# Editing a Nanobody Against a Balneolaceae PIN Domain-Containing Protein

Let's begin with a phenylalanine. It sat on a helix of our target, a PIN domain-containing protein from Balneolaceae, and offered an aromatic face amid the aliphatic and polar side chains of a mostly helical site. Across from it lay a nanobody of 118 residues.

Here is the target, possibly one domain of a longer protein: MTFLDTNICLDLLAKRSPWHEDAEQLVAFHIKKSMKLGVSTISIPILTFLLKRYHKEIDTKNVLCNLIKFIGLLDVNRKMTEAAINSTWKDIEDCMQYECARYHNALMIITRNKQDFNQSEIPVMTSAEWVKEFCN

And here is the starting nanobody: QVQLQESGGGLVQAGGSLRLSCAASGTSIERYNLGWYRQAPGKERELVAGISVFGVPDYADSVKSRFTISRDNAKNTVYLQMNSLKPEDTAVYYCAARLLADLSTMYWGQGTQVTVSS

The two are predicted to dock like this:
């Protein structure tokens, strides 16, 4: 399973410009090869807020309903949250996503900002790096 | 493979409205990114409006606020509502589809003529 940071889902949903193209190619390749994608439950409220800023008239519930048809929605429980709070990570949200990815046996984390996951024991790539490595 | 058929084109006076429809067959459109392109004589085909598999619309600057794209997956149909039409909107309008799982292939309809008289 390939785990998507919230910002990758936002790139996929809110942007059409060339930089979102890599997120779309990454998702397309996973679907074509029957490879699993995952996103944390904590990403949903964040995406709801951010999508309104990009598309003020958007039906965010419908968009998110469609997203989770293609990307698995992964639970974040109390243990993962406590682990994040007690961690050395500066950003609790990023650590909660990492704990979610780890609990659900992710093989890769995809993010726009690799620095945010510099303490990850799971391999971390950008969408562009993943596309360059695996879509050629 | 998806097959696309446009309808609803015609002649309209400037300031008027038209609604284009694109009926899809061969497969369900629910996994497709959909769009409307247009081509005026002697010009390249250009994107007018797109709507992703997620239902997120996107518009060319020249048509923003005047045109509205929508999709009805249950009816296997995509629509373009065109309001406040201008002579520069005159073109052949094409329905287009691209499967989310295969971004290299674009499927096209036959096109429908829209003519806006001054």
């Amino acid at each position: 399973m390939t785990f998507l940071d919230t910002n990758i889902c936002l790139d996929l949903l809110a942007k059409r410009s060339p930089w979102h193209e890599d997120a779309e190619q990454l998702v397309a390749f996973h679907i074509k090869k029957s490879m699993k994608l995952g996103v944390s439950t904590i990403s949903i409220p964040i995406l709801t807020f951010l999508l309104k800023r990009y598309h003020k008239e958007i039906d965010t519930k419908n968009v998110l309903c469609n997203l989770i048809k293609f990307i698995g929605l992964l639970d974040v429980n109390r243990k993962m949250t406590e682990a994040a709070i007690n961690s050395t990570w500066k950003d609790i949200e990023d650590c909660m996503q990492y704990e979610c990815a780890r609990y659900h046996n992710a093989l890769m984390i995809i993010t726009r900002n690799k620095q945010d996951f510099n303490q990850s024991e799971i391999p971390v790539m950008t969408s562009a790096e993943w596309v360059k490595e695996f879509c050629n | 493979q998806v097959q696309l058929q446009e309808s609803g084109g015609g002649l309209v006076q400037a300031g008027g409205s038209l609604r284009l429809s694109c009926a899809a067959s061969g497969t369900s459109i629910e996994r497709y990114n959909l769009g409307w392109y247009r081509q005026a004589p002697g010009k390249e085909r250009e994107l007018v409006a797109g709507i992703s598999v997620f239902g997120v619309p996107d518009y060319a600057d020249s048509v923003k606020s005047r045109f509205t794209i929508s999709r009805d997956n249950a009816k296997n149909t995509v629509y373009l509502q065109m309001n406040s039409l201008k002579p520069e909107d005159t073109a052949v309008y094409y329905c287009a589809a691209r499967l989310l799982a295969d971004l290299s292939t674009m499927y096209w309809g036959q096109g429908t003529q829209v003519t806006v008289s001054s």

Every structure and binding outcome I'll describe was computed by a model, and none was measured.

That phenylalanine was target F70. At the start, the binder met it with V53 and F54 from CDR2 and L100 from CDR3. Each trial made one edit to the best design so far, which I'll call the parent sequence.

## F54S

The F54S variant was predicted to bind far more weakly than the parent sequence. Binder F54 had rested against target L12, L13, N66, L67 and F70, with a backbone hydrogen bond to N66. With serine, no reliable bound arrangement emerged. Presumably a small polar group could not replace a ring in that oily patch.

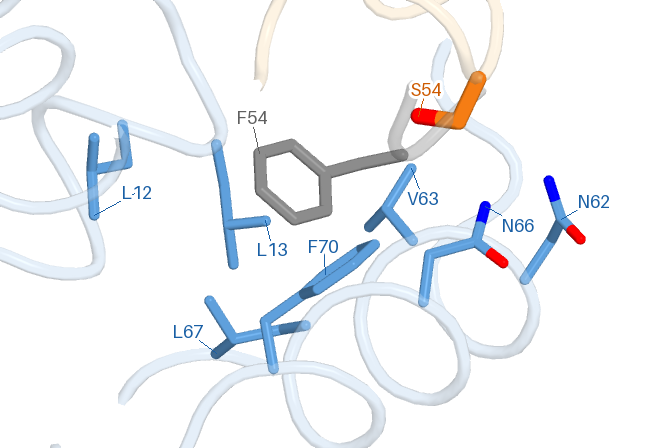
F54S, with the old side chain in gray, the new one in orange, and target residues including L12, L13, L67 and F70 in blue. The close-ups each come from a single predicted structure, whose polar contacts are dashed; a bond that most other predictions lack is treated as absent in the text.

## L99R

The expected effect of L99R on affinity was detrimental. Neither residue at this CDR3 position touched the target consistently. Elsewhere, binder V56 lost target H55 and binder A101 lost target I31, so the cost may have been indirect.

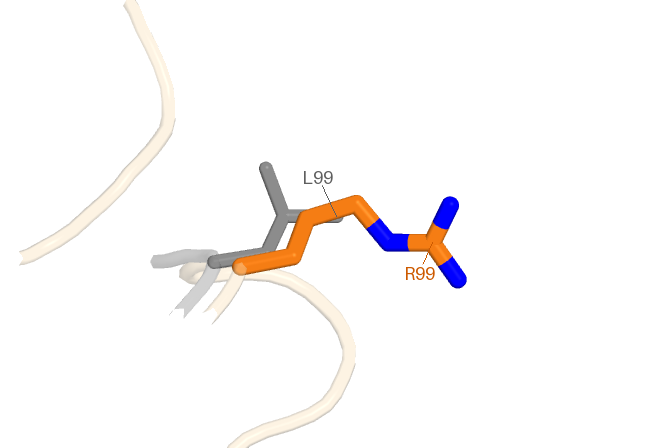
L99R, with no target residue near enough to be drawn.

## P57I

P57I was likely, relative to the parent sequence, very detrimental to binding. This CDR2 proline had only grazed target H55, yet the variant could not be placed with confidence. So faint a contact explained little; perhaps proline's rigidity helped shape the loop.

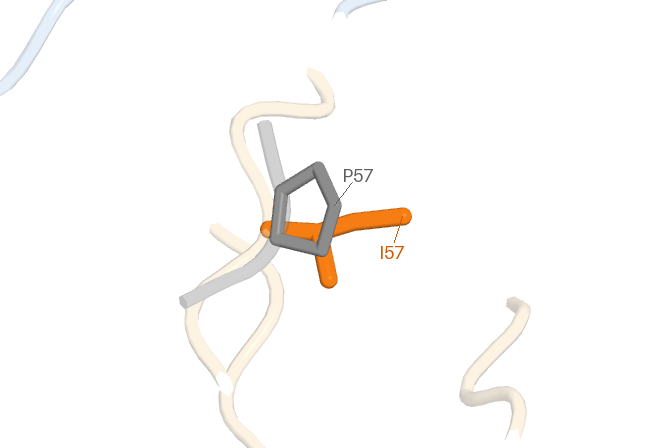
P57I, with no target residue within drawing range.

## G55Y

Introduced into CDR2, G55Y was a predicted improvement for binding. Glycine had just brushed target N66, whereas tyrosine lay against it. Meanwhile, binder F54 gave up its packing and backbone hydrogen bond with N66, and binder V56 lost target H55. The ring's added surface apparently outweighed those losses, and G55Y was carried forward.

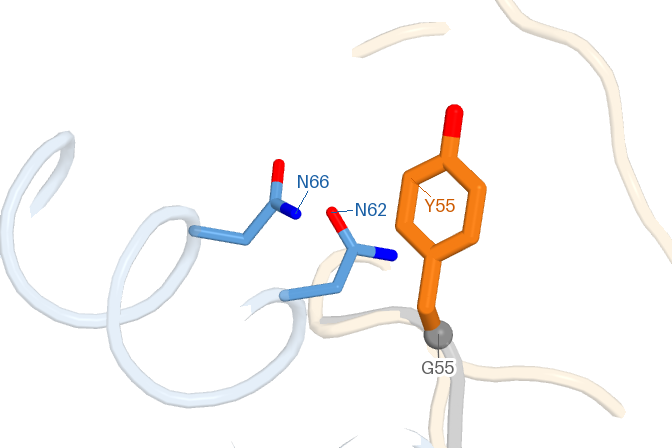
G55Y beside target N62 and N66.

## F54V

The binder was next changed by F54V, and what followed for modelled binding was severe impairment. The phenylalanine had contacted target L13, L67 and F70; valine left no convincing complex. Valine is hydrophobic too, so this position seemed to need reach or a flat ring as well.

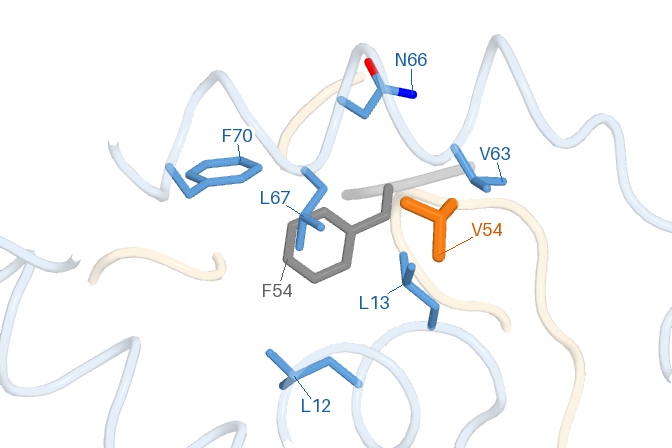
F54V among target residues including L13, L67 and F70.

## L103Y

The L103Y variant was expected to bind on par with the parent sequence. In CDR3, leucine had leaned on target E24, Q25 and A28, while tyrosine met E21 and hydrogen-bonded to E24. Binder A101 gained packing and a backbone hydrogen bond with target E24, and binder R31 reached target I31.

In exchange, binder V56, D58 and L100 lost their packing against target L13, K15 and I31, respectively. The changes seemingly cancelled, and leucine stayed.

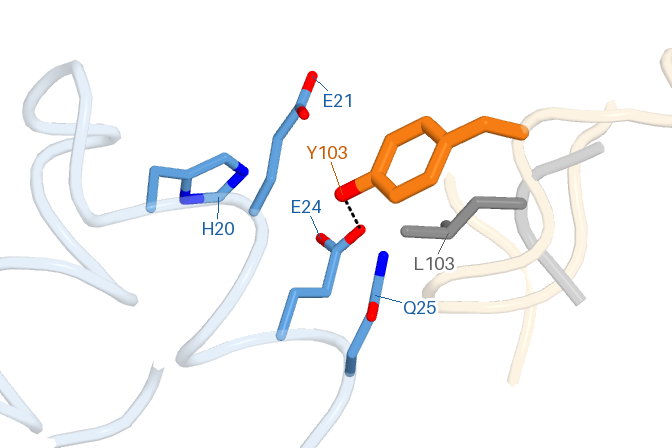
L103Y near target H20, E21, E24 and Q25, with the old binder laid onto the new pose.

## V56M

The computed effect of V56M on affinity was beneficial. This CDR2 valine had touched target L13 and V63. Methionine kept those and added L51, H55 and I58, so its long, flexible side chain probably filled nonpolar space that valine covered poorly. The parent sequence became G55Y+V56M.

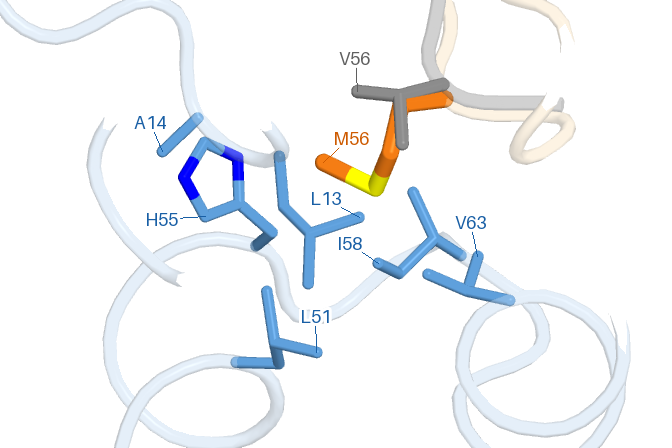
V56M with target L13, A14, L51, H55, I58 and V63.

## Y55L

Y55L was likely detrimental to binding, compared with the parent sequence. Tyrosine had rested on target N66, and leucine touched both N62 and N66. The contacts alone did not explain the result, though a flat ring may have suited the asparagine's amide better.

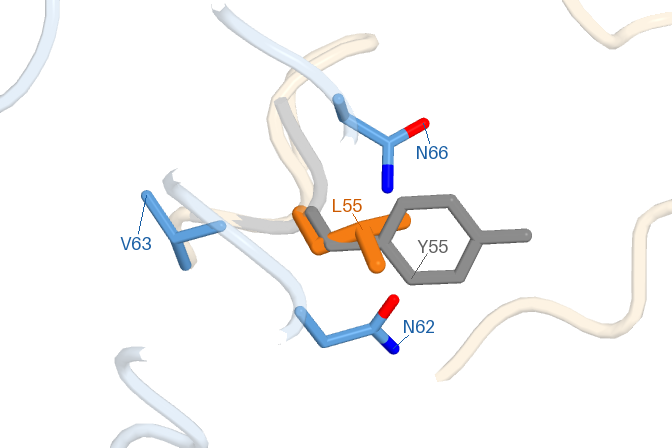
Y55L alongside target N62, V63 and N66.

## F54Y

Introduced into this binder, F54Y was an improvement for predicted binding. Phenylalanine had by now been contacting target L12, L13, L67 and F70, and tyrosine kept all but L12. An aromatic ring thus remained in the hydrophobic patch, but no new contact accounted for the gain. The parent sequence became F54Y+G55Y+V56M.

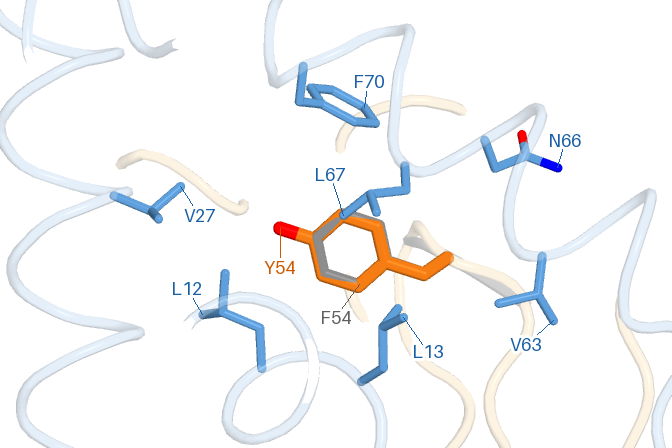
F54Y amid target residues including L12, L13, L67 and F70.

## A101L

CDR3 was then changed by A101L, and the modelled consequence was impaired binding. Alanine and leucine both sat against target I31 and K32. The extra bulk found no new partner and may have fitted awkwardly against the helix.

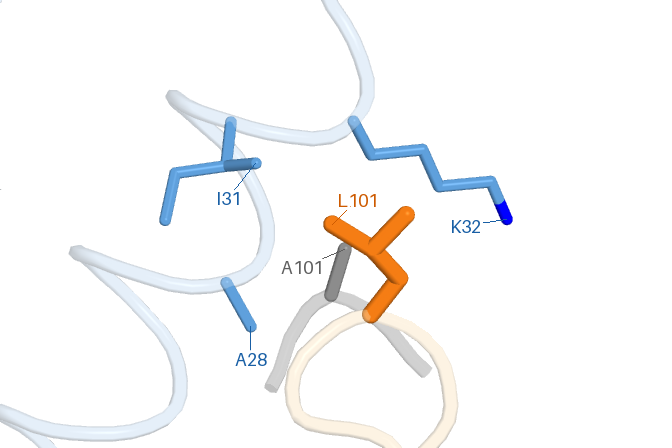
A101L facing target A28, I31 and K32.

## L100E

The L100E variant was predicted to show much weaker binding than the parent sequence. This CDR3 leucine had bridged target I31 and F70, and with glutamate the binder's placement became uncertain. Burying a charge between nonpolar side chains is costly, which plausibly explained the loss.

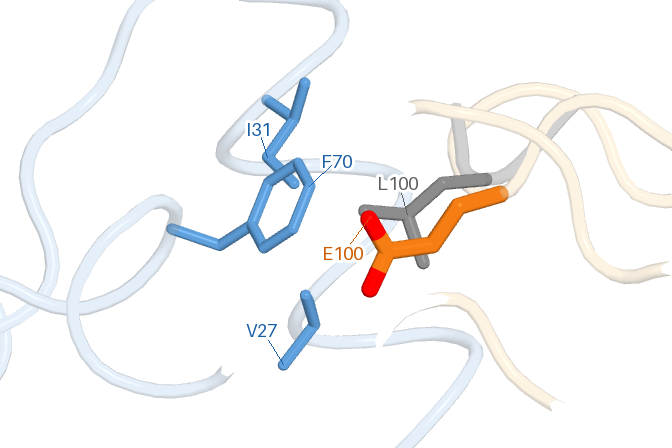
L100E laid onto the earlier design's pose, near target V27, I31 and F70.

## M56V

The expected effect of M56V on affinity was strongly detrimental. Going back to valine preserved contact with target L13 and V63 but gave up L51, H55 and I58. Methionine's reach therefore appeared to matter with binder Y54 in place too.

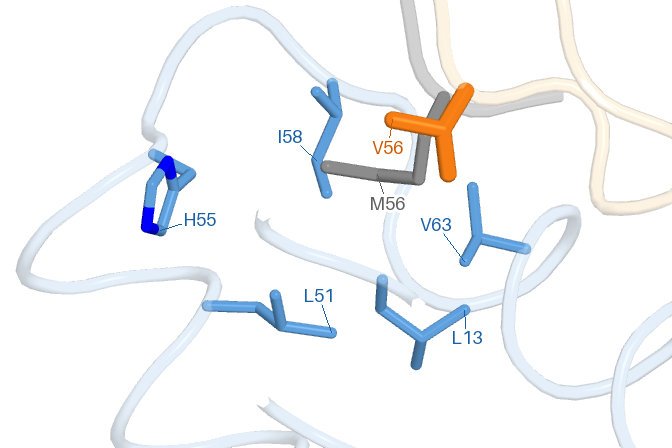
M56V with target L13, L51, H55, I58 and V63.

## V53S

Relative to the parent sequence, V53S was likely very harmful to binding. Both residues at this CDR2 position touched target F70, so no lost partner explained it. My inference is that valine's methyl groups suited the aromatic face better than serine's hydroxyl did.

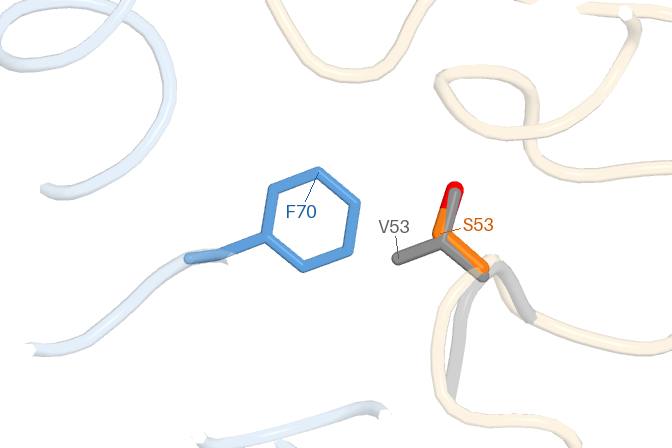
V53S next to target F70.

## Y54R

Placed in this binder, Y54R was a major setback for computed binding. Tyrosine had nestled against target L13, L67 and F70, whereas arginine yielded no trustworthy complex. It had ample length, but its charge was probably unwelcome there.

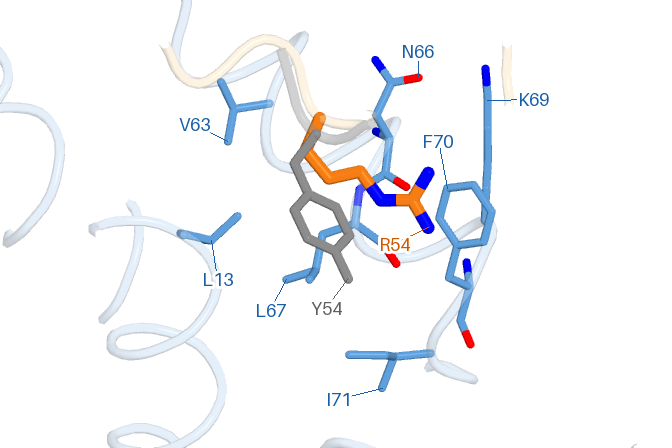
Y54R laid onto the earlier design's pose, with target residues including L13, L67, K69 and F70.

## Y54K

The same position was changed by Y54K, and what followed was a steep fall in predicted binding. Without the ring against target L13, L67 and F70, the binder again found no dependable placement. Lysine's flexible, charge-tipped chain seemed a poor substitute.

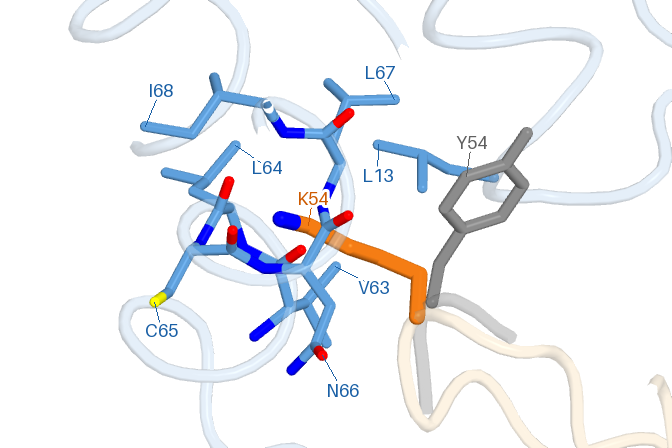
Y54K laid onto the earlier design's pose, near target residues including L13, V63, N66 and L67.

## Y54G

The Y54G variant was expected to bind far less well than the parent sequence. Glycine left no side chain for target L13, L67 and F70, and the bound geometry was uncertain. No charge was involved this time, suggesting that losing the ring was damaging in itself.

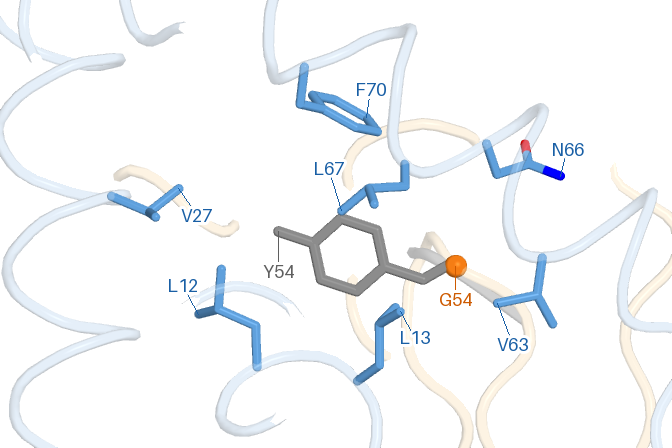
Y54G laid onto the earlier design's pose, among target residues including L12, L13, L67 and F70.

## P57S

The modelled effect of P57S on affinity was detrimental. Proline now lay against target I58, while serine made no lasting contact with the target. Since nonpolar isoleucine had also fared badly here, proline may have supplied backbone restraint as well as packing.

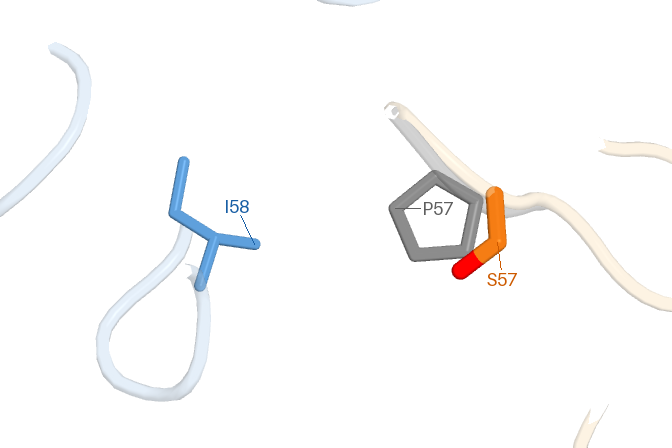
P57S beside target I58.

## F54Y+G55Y+V56M

That brings us to the best design overall, F54Y+G55Y+V56M. Its edits all lay in CDR2, its interface was modelled with confidence, and it was predicted to bind far better than the starting nanobody.

Here is its sequence: QVQLQESGGGLVQAGGSLRLSCAASGTSIERYNLGWYRQAPGKERELVAGISVYYMPDYADSVKSRFTISRDNAKNTVYLQMNSLKPEDTAVYYCAARLLADLSTMYWGQGTQVTVSS

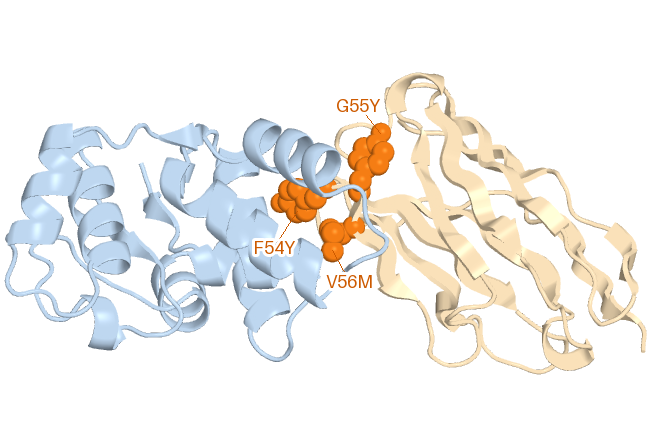
The whole F54Y+G55Y+V56M complex, with the target in pale blue, the binder in pale orange and the edited side chains as orange spheres.

So what did this target want from a binder? The predictions favored close hydrophobic packing from CDR2. Binder position 54 called for an aromatic ring against target L13, L67 and F70, with tyrosine ahead of phenylalanine. Around it, they preferred nonpolar V53 on target F70, aromatic Y55 on target N66, long M56 reaching target L51, H55 and I58, and rigid P57. Binder D58 added a salt bridge to target K15, though no trial edited it.

In CDR3, the predictions favored hydrophobic L100 across target I31 and F70, and small A101 against target I31 and K32, while position 103 accepted leucine or tyrosine. They argued against charge at binder positions 54 and 100, small side chains at 54, serine at 53, a shorter chain at 56, leucine at 55 or 101, arginine at 99, and replacing the proline at 57.